# A nanobody against a DUF4377 domain-containing protein

The surface this nanobody covers on its target, a DUF4377 domain-containing protein, spans strands, loops and a short helical stretch. It is strongly acidic, with aromatic side chains set among aspartates and glutamates. Every structure and effect described here comes from computational prediction rather than measurement.

Target sequence: MKNMIILLTLVLSLSPMVQEQTITATYNGFEDDTYYFSGEDGNPYEFQDVDDSVWDSFDLLDASTVDRLYKVSYTIDEELDNETGDTYESYRITKLVLIK

Starting nanobody: AVQLQASGGGFVQPGGSLRLSCAASGLIFSNNGLGWFRQAPGKEREFVSAIKVSDGTTYYADSVKGRFTISRDNSKNTVYLQMNSLRAEDTATYYCARIRGFRESRVNTSSGADVWGQGTQVTVSS

Computed backbone of the complex, before any changes:
């Protein structure tokens, strides 16, 4: 058990691959550099970045995209703050599909 | 929140050169762009050039291609606009902006910009 936990931890901590995750959520809008969603799972989701291809279908700065339900694909990236040297997590939308 | 500080404007004769700088304070994310727009008196604000933070992809307005070069420093928090072969029609207030949705069809409109710096004046006159 100890060796399997260490190996799993090493794989997760060393992987350059970003694991894509998917939720179903309602878009609440953009404020303070953040895209807010309310998940069907009852959880709030806050995204900092959006892949370029999403903008072809949805202008997330436009009111017409707000209060609608989406299938949201996203990744969690580790970023470096060049001003402080600290690392932080950044939630990035990779795909958005309108459900209703 | 992000703040943008533009500098480097001035008075120059036709054919001369200037270099504008735009320094961002705060976080700039991978898919964000930084770019330049300009506005002459009595005209609408128009796109000049933009660069994508993550990969350095650039776009230029047709009117400045071959004369202007946009670049960024290693920190990705500062961009530069090298303006060569300046003409009288380049006279304008130049604004730095952060751009969301870095697509060619979108980057050349002000609707993609969510943060604007204060302008810096460029005057090209003989």
């Amino acid at each position: 058990m100890k060796n399997m936990i260490i190996l799993l931890t090493l794989v997760l901590s060393l992987s350059p691959m970003v694991q894509e995750q998917t939720i179903t959520a309602t878009y609440n809008g953009f404020e303070d550099d953040t895209y807010y969603f309310s998940g069907e799972d009852g959880n709030p989701y806050e995204f900092q970045d959006v892949d370029d291809s999403v903008w072809d279908s949805f202008d997330l700065l436009d009111a017409s995209t707000v209060d609608r339900l989406y299938k949201v694909s996203y990744t969690i990236d580790e970023e470096l703050d060049n001003e402080t040297g600290d690392t932080y997590e950044s939630y990035r939308i990779t795909k958005l599909v309108l459900i209703k | 929140a992000v703040q943008l500080q533009a500098s480097g404007g001035g008075f120059v004769q036709p054919g001369g050169s200037l270099r504008l700088s735009c320094a961002a304070s705060g976080l700039i994310f991978s898919n964000n762009g930084l770019g330049w727009f300009r506005q002459a008196p009595g005209k609408e604000r128009e796109f000049v050039s933009a660069i994508k933070v993550s990969d350095g992809t650039t776009y230029y307005a047709d009117s400045v291609k071959g004369r202007f070069t946009i670049s960024r420093d290693n920190s990705k928090n500062t961009v530069y606009l090298q303006m060569n072969s300046l003409r009288a029609e380049d006279t304008a207030t130049y604004y730095c902006a952060r751009i969301r949705g870095f697509r060619e069809s979108r980057v050349n409109t002000s609707s993609g910009a969510d943060v604007w710096g204060q302008g810096t004046q460029v005057t090209v006159s003989s």

Residues are numbered sequentially along each chain, without an antibody numbering scheme. Each candidate mutates the parent, meaning the best nanobody so far.

Candidate 1. Valine 53 to tryptophan changes a CDR2 residue that has no stable contact with the target. The predicted effect on binding is strongly favorable, and this becomes the parent. Trp53 only grazes target Asn82, but binder Asn74 gains a backbone hydrogen bond to that residue and binder Phe29 now meets target Asp33, while binder Asn31 loses a hydrogen bond to target Asp49. The large ring may help by adjusting how the nanobody sits.

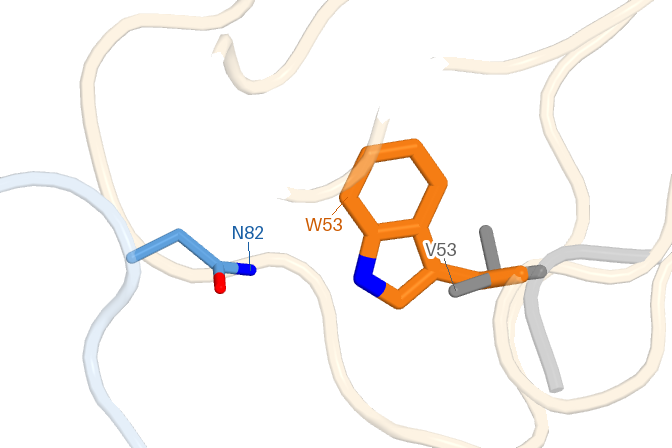
Valine 53 to tryptophan beside target Asn82, with the old side chain gray, the new one orange and the target blue. Only one of the repeated predictions is pictured each time, with dashes for its possible hydrogen bonds; the text goes by what most predictions agree on, which may be fewer bonds.

Candidate 2. Arginine 98 to leucine and glycine 101 to leucine alter CDR3, where the arginine forms a salt bridge with target Asp33 and the glycine brushes target Asp52 and Trp55. The predicted binding outlook is strongly negative. No reliable bound structure emerges; lost charge pairing, crowding at position 101, or both could be responsible.

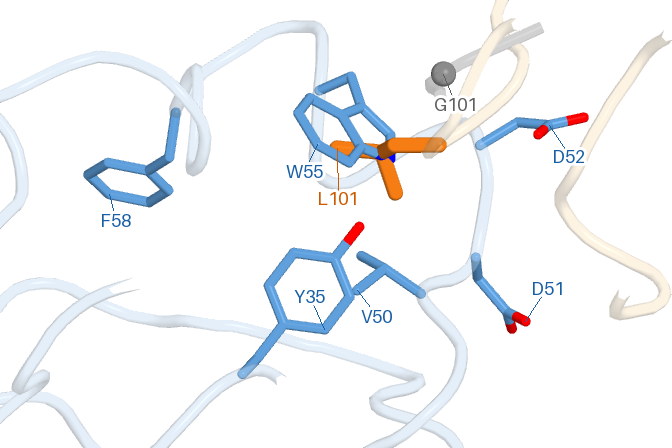
Glycine 101 to leucine, overlaid on the parent's pose near target Tyr35, Asp52 and Trp55.

Candidate 3. Phenylalanine 29 to serine comes with serine 30 to arginine in CDR1. The phenylalanine rests against target Asp33, Gln48, Asp49 and Tyr88, while Ser30 hydrogen-bonds to target Glu79 and, through backbone, Asp49. Compared with the parent, the pair is predicted to reduce affinity sharply. The complex is uncertain, but removing a well-packed ring is a plausible cause.

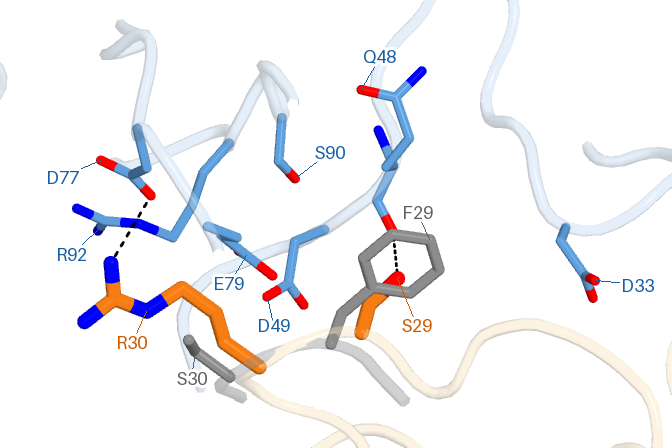
Phenylalanine 29 to serine and serine 30 to arginine, with target Asp33, Gln48, Asp49 and Glu79.

Candidate 4. Leucine 27 to phenylalanine enlarges a CDR1 side chain lying against target Asp81 and Tyr88. The mutation is highly unfavorable for modelled binding. The nanobody cannot be placed with confidence, and the rigid ring may fit this strand surface less well than leucine.

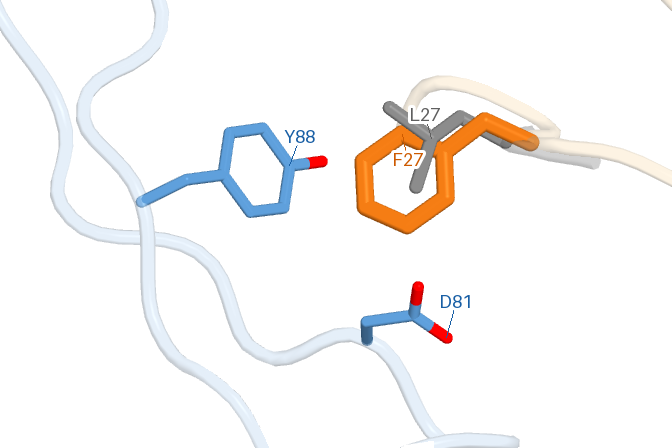
Leucine 27 to phenylalanine beside target Asp81 and Tyr88.

Candidate 5. Glycine 101 to phenylalanine is paired with phenylalanine 102 to proline. The glycine lightly touches target Asp52 and Trp55, and Phe102 makes a backbone hydrogen bond to that same aspartate. With these mutations, the computed association seems to deteriorate greatly. No dependable pose remains. Proline lacks a backbone amide hydrogen and a ring at 101 needs room, so either could disturb the fit against the target helix.

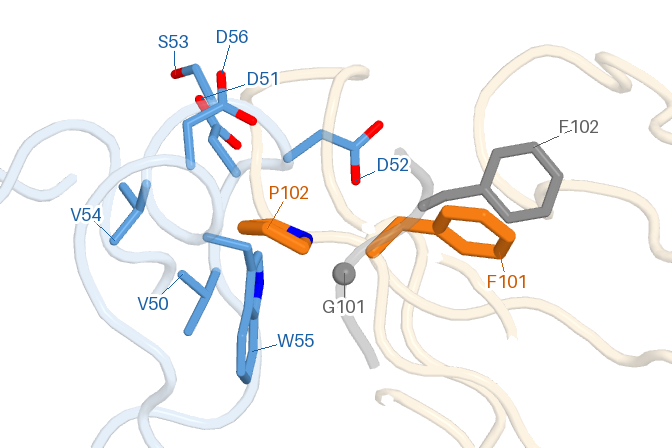
Glycine 101 to phenylalanine and phenylalanine 102 to proline, overlaid on the parent's pose by target Asp52 and Trp55.

Candidate 6. Leucine 27 to phenylalanine, at the contact with target Asp81 and Tyr88, now joins asparagine 108 to threonine, at a position with no lasting target contact. The predicted effect on binding is detrimental. Phe27 keeps leucine's partners and adds target Glu79, binder Arg103 reaches target Ser53, and binder Phe29 leaves target Asp33. Thr108 stays off the target, so the contacts do not explain why the penalty is milder than in candidate 4.

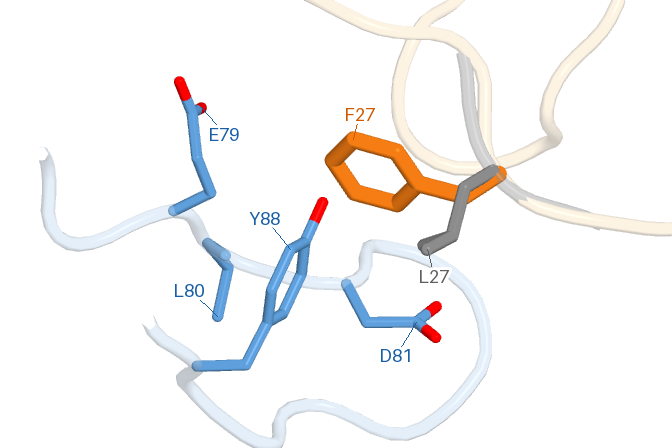
Leucine 27 to phenylalanine among target Glu79, Leu80, Asp81 and Tyr88.

Candidate 7. Phenylalanine 29 to serine, on its own, replaces the ring that meets target Asp33, Gln48, Asp49 and Tyr88. The computed binding outlook is very negative. There is no trustworthy pose, probably because serine is too small to supply that packing. This mutation alone could account for candidate 3.

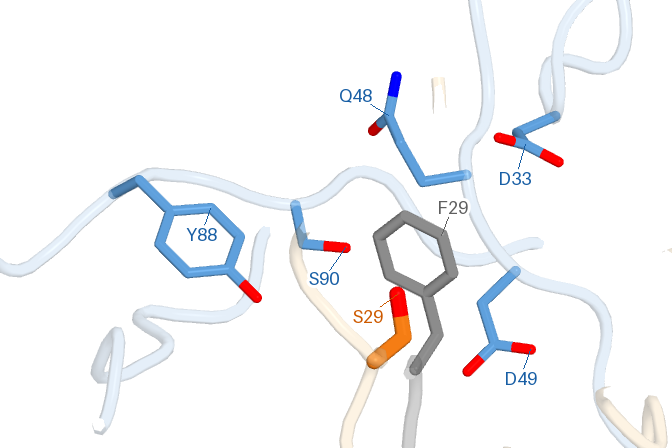
Phenylalanine 29 to serine with target Asp33, Gln48, Asp49 and Tyr88.

Candidate 8. Tryptophan 53 to leucine shrinks the side chain that skims target Asn82. Relative to the parent, it is predicted to lower affinity greatly. The binding geometry becomes uncertain. Both valine and leucine trail tryptophan, suggesting that the broad ring matters, although its slight direct contact hardly explains why.

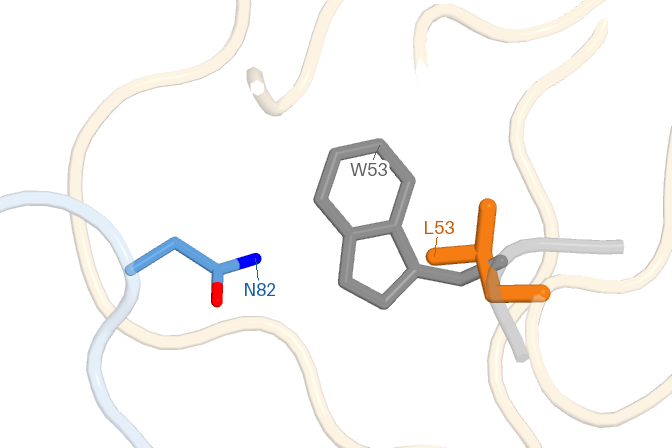
Tryptophan 53 to leucine next to target Asn82.

Candidate 9. Serine 105 to asparagine and serine 110 to proline change CDR3 residues that make no consistent target contact. The pair is favorable for predicted binding and is carried forward in the new parent. Neither new residue engages the target, though binder Arg103 now leans on target Ser53. Proline might stiffen the loop, but neither mutation can be credited separately.

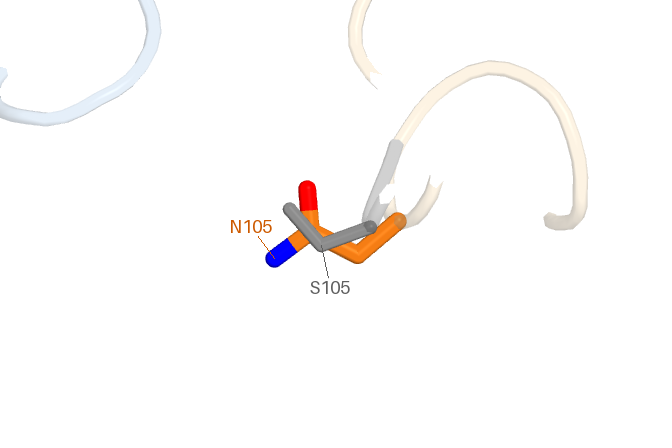
Serine 105 to asparagine, with no target residue near enough to draw.

Candidate 10. Arginine 103 to tyrosine accompanies arginine 106 to tyrosine. Arg103 lies against target Asp52 and Ser53 and pairs with Asp56; Arg106 lies against target Trp55 and pairs with Asp59. With both tyrosines, the modelled association seems to weaken severely. No convincing complex forms, plausibly because neutral rings cannot replace salt bridges to this acidic patch.

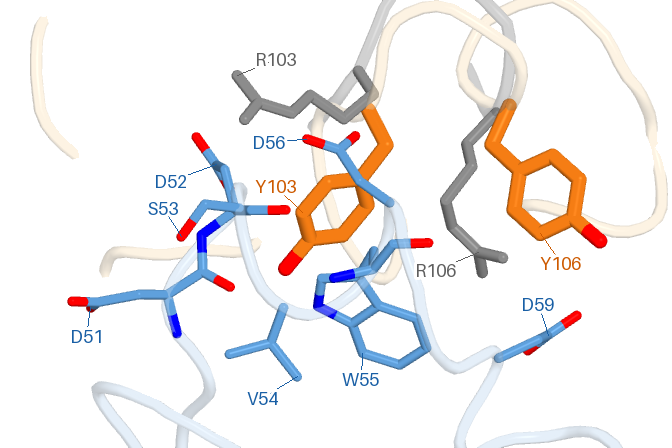
Arginines 103 and 106 to tyrosine, overlaid on the parent's pose near target Trp55, Asp56 and Asp59.

Candidate 11. Phenylalanine 29 to tryptophan is combined with asparagine 31 to aspartate. The phenylalanine contacts target Asp33, Gln48, Asp49 and Tyr88, and the asparagine hydrogen-bonds along target Asp49, Val50 and Asp51. The expected effect on binding is highly detrimental. The pose is unresolved. The new aspartate may be repelled by its acidic neighbors, or tryptophan may be too bulky.

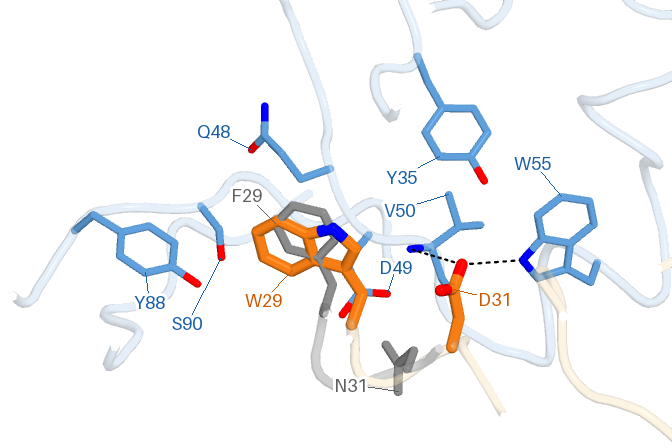
Phenylalanine 29 to tryptophan and asparagine 31 to aspartate, with target Gln48, Asp49, Val50 and Tyr88.

Candidate 12. Lysine 52 to tyrosine comes with arginine 100 to tyrosine. The lysine forms a salt bridge with target Asp52. The arginine pairs with target Asp33, nestles against target Phe30, Trp55 and Leu61, and hydrogen-bonds to target Tyr35 and the Gln48 backbone. The modelled binding outlook is strongly negative. No reliable placement is found, and losing either positive charge, or arginine's close fit, could be the reason.

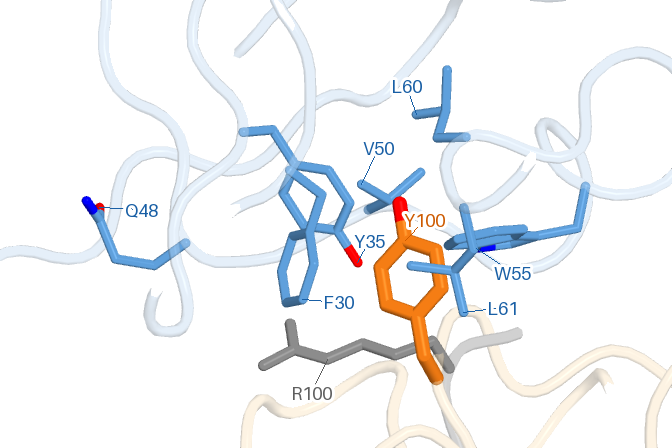
Arginine 100 to tyrosine, overlaid on the parent's pose among target Phe30, Tyr35, Trp55 and Leu61.

Candidate 13. Phenylalanine 29 to asparagine puts an amide where the ring meets target Asp33, Gln48, Asp49 and Tyr88. Against the parent, it is predicted to cut affinity substantially. As with serine, the bound arrangement is unclear, suggesting that a small polar group cannot stand in for the ring even among polar neighbors.

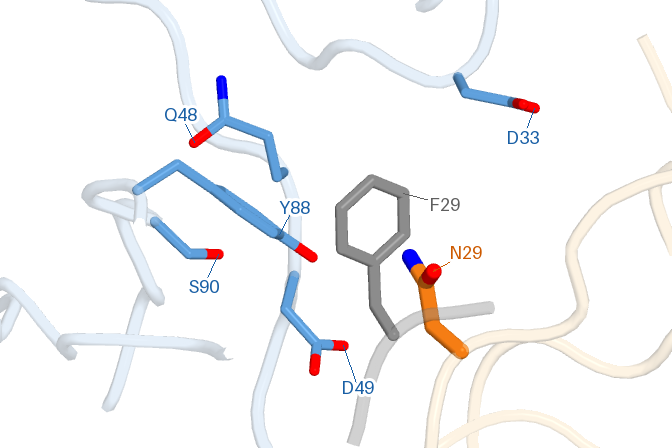
Phenylalanine 29 to asparagine with target Asp33, Gln48, Asp49 and Tyr88.

Candidate 14. Glycine 26 to arginine adds a positive side chain at a position that makes a backbone hydrogen bond to target Glu83. It is very unfavorable for computed binding. That bond disappears, and Arg26 only brushes target Asp33. Binder Phe29 loses target Asp33 and binder Ser30 loses target Glu79, although binder Val2, Asn31 and Arg100 gain contacts. Glycine may permit a CDR1 shape that matters more than extra charge.

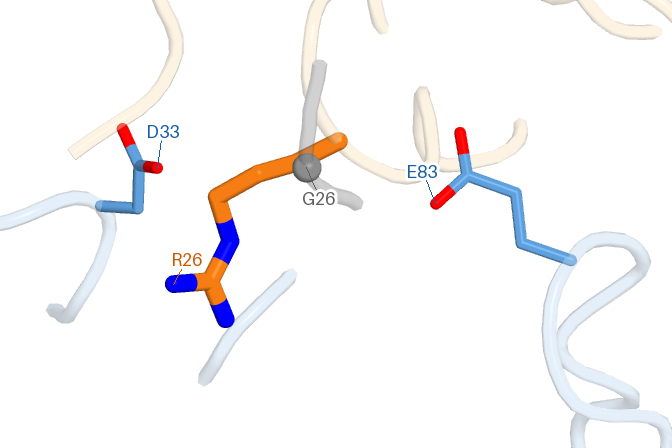
Glycine 26 to arginine with target Asp33 and Glu83.

Candidate 15. Phenylalanine 29 to serine and serine 30 to arginine return, now on the parent carrying Asn105 and Pro110. The original ring contacts target Asp33, Gln48, Asp49 and Tyr88, and Ser30 bonds to target Asp49 and Glu79. With this pair, the predicted association seems to deteriorate sharply. Again no pose is dependable, so the CDR3 mutations apparently cannot compensate.

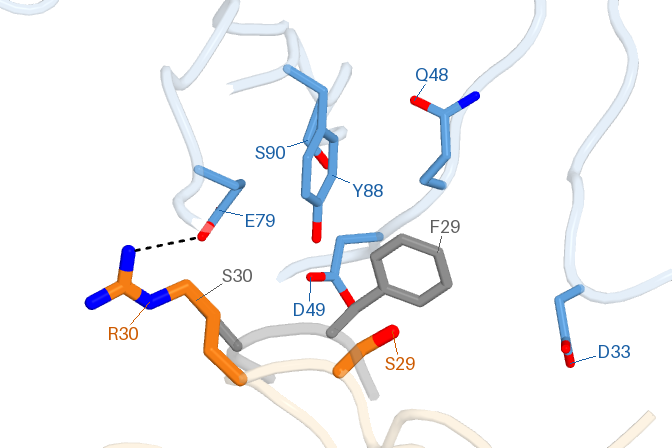
Phenylalanine 29 to serine and serine 30 to arginine, near target Asp49, Glu79 and Tyr88.

Candidate 16. Phenylalanine 29 to tyrosine adds a hydroxyl to the ring against target Asp33, Gln48, Asp49 and Tyr88, while glycine 112 to alanine adds a methyl where CDR3 grazes target Leu61. The predicted effect on binding is favorable, and both are kept. Tyr29 retains the ring's partners except Asp33, Ala112 still only grazes Leu61, and binder Arg103 leaves target Ser53. Preserved aromatic packing probably makes tyrosine acceptable, but the contacts neither explain the gain nor assign it to one mutation.

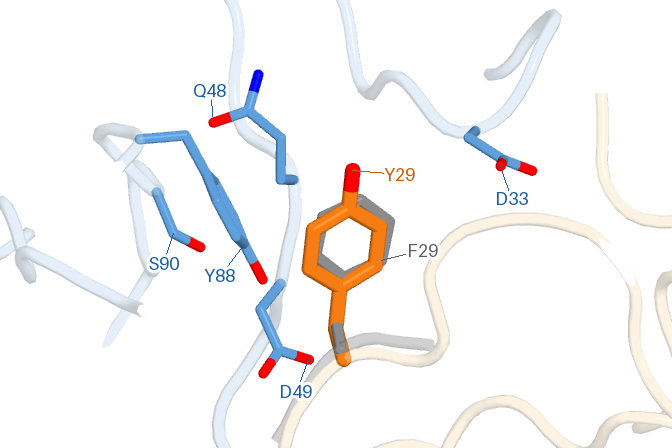
Phenylalanine 29 to tyrosine with target Asp33, Gln48, Asp49 and Tyr88.

Candidate 16 is the best design overall. It carries Tyr29, Trp53, Asn105, Pro110 and Ala112, has a confidently modelled interface, and is predicted to bind far better than the starting nanobody.

Final sequence: AVQLQASGGGFVQPGGSLRLSCAASGLIYSNNGLGWFRQAPGKEREFVSAIKWSDGTTYYADSVKGRFTISRDNSKNTVYLQMNSLRAEDTATYYCARIRGFRENRVNTPSAADVWGQGTQVTVSS

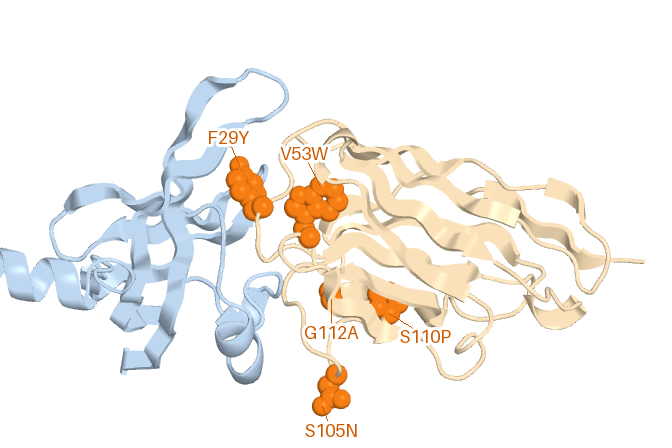
The final complex, with the target pale blue, the binder pale orange and side chains that differ from the start as orange spheres.

For this target, the predictions favor positive side chains placed against specific aspartates: binder Arg98 and Arg100 at target Asp33, binder Lys52 at target Asp52, and binder Arg103 and Arg106 at target Asp56 and Asp59. Binder Arg100 also covers the hydrophobic patch around target Trp55. These basic residues are mutated only in double mutants, so their individual importance remains open.

In the binder's CDR1, the predictions favor glycine at 26, leucine at 27, phenylalanine or tyrosine at 29, and probably a neutral hydrogen-bonding asparagine at 31. In CDR2 they strongly prefer tryptophan at 53 to valine or leucine. They argue against small polar residues at 29, phenylalanine at 27 and arginine at 26, despite the acidic surface. More tentatively, they discourage an acid at 31, bulk at 101, proline at 102 and neutral replacements for the salt-bridging residues.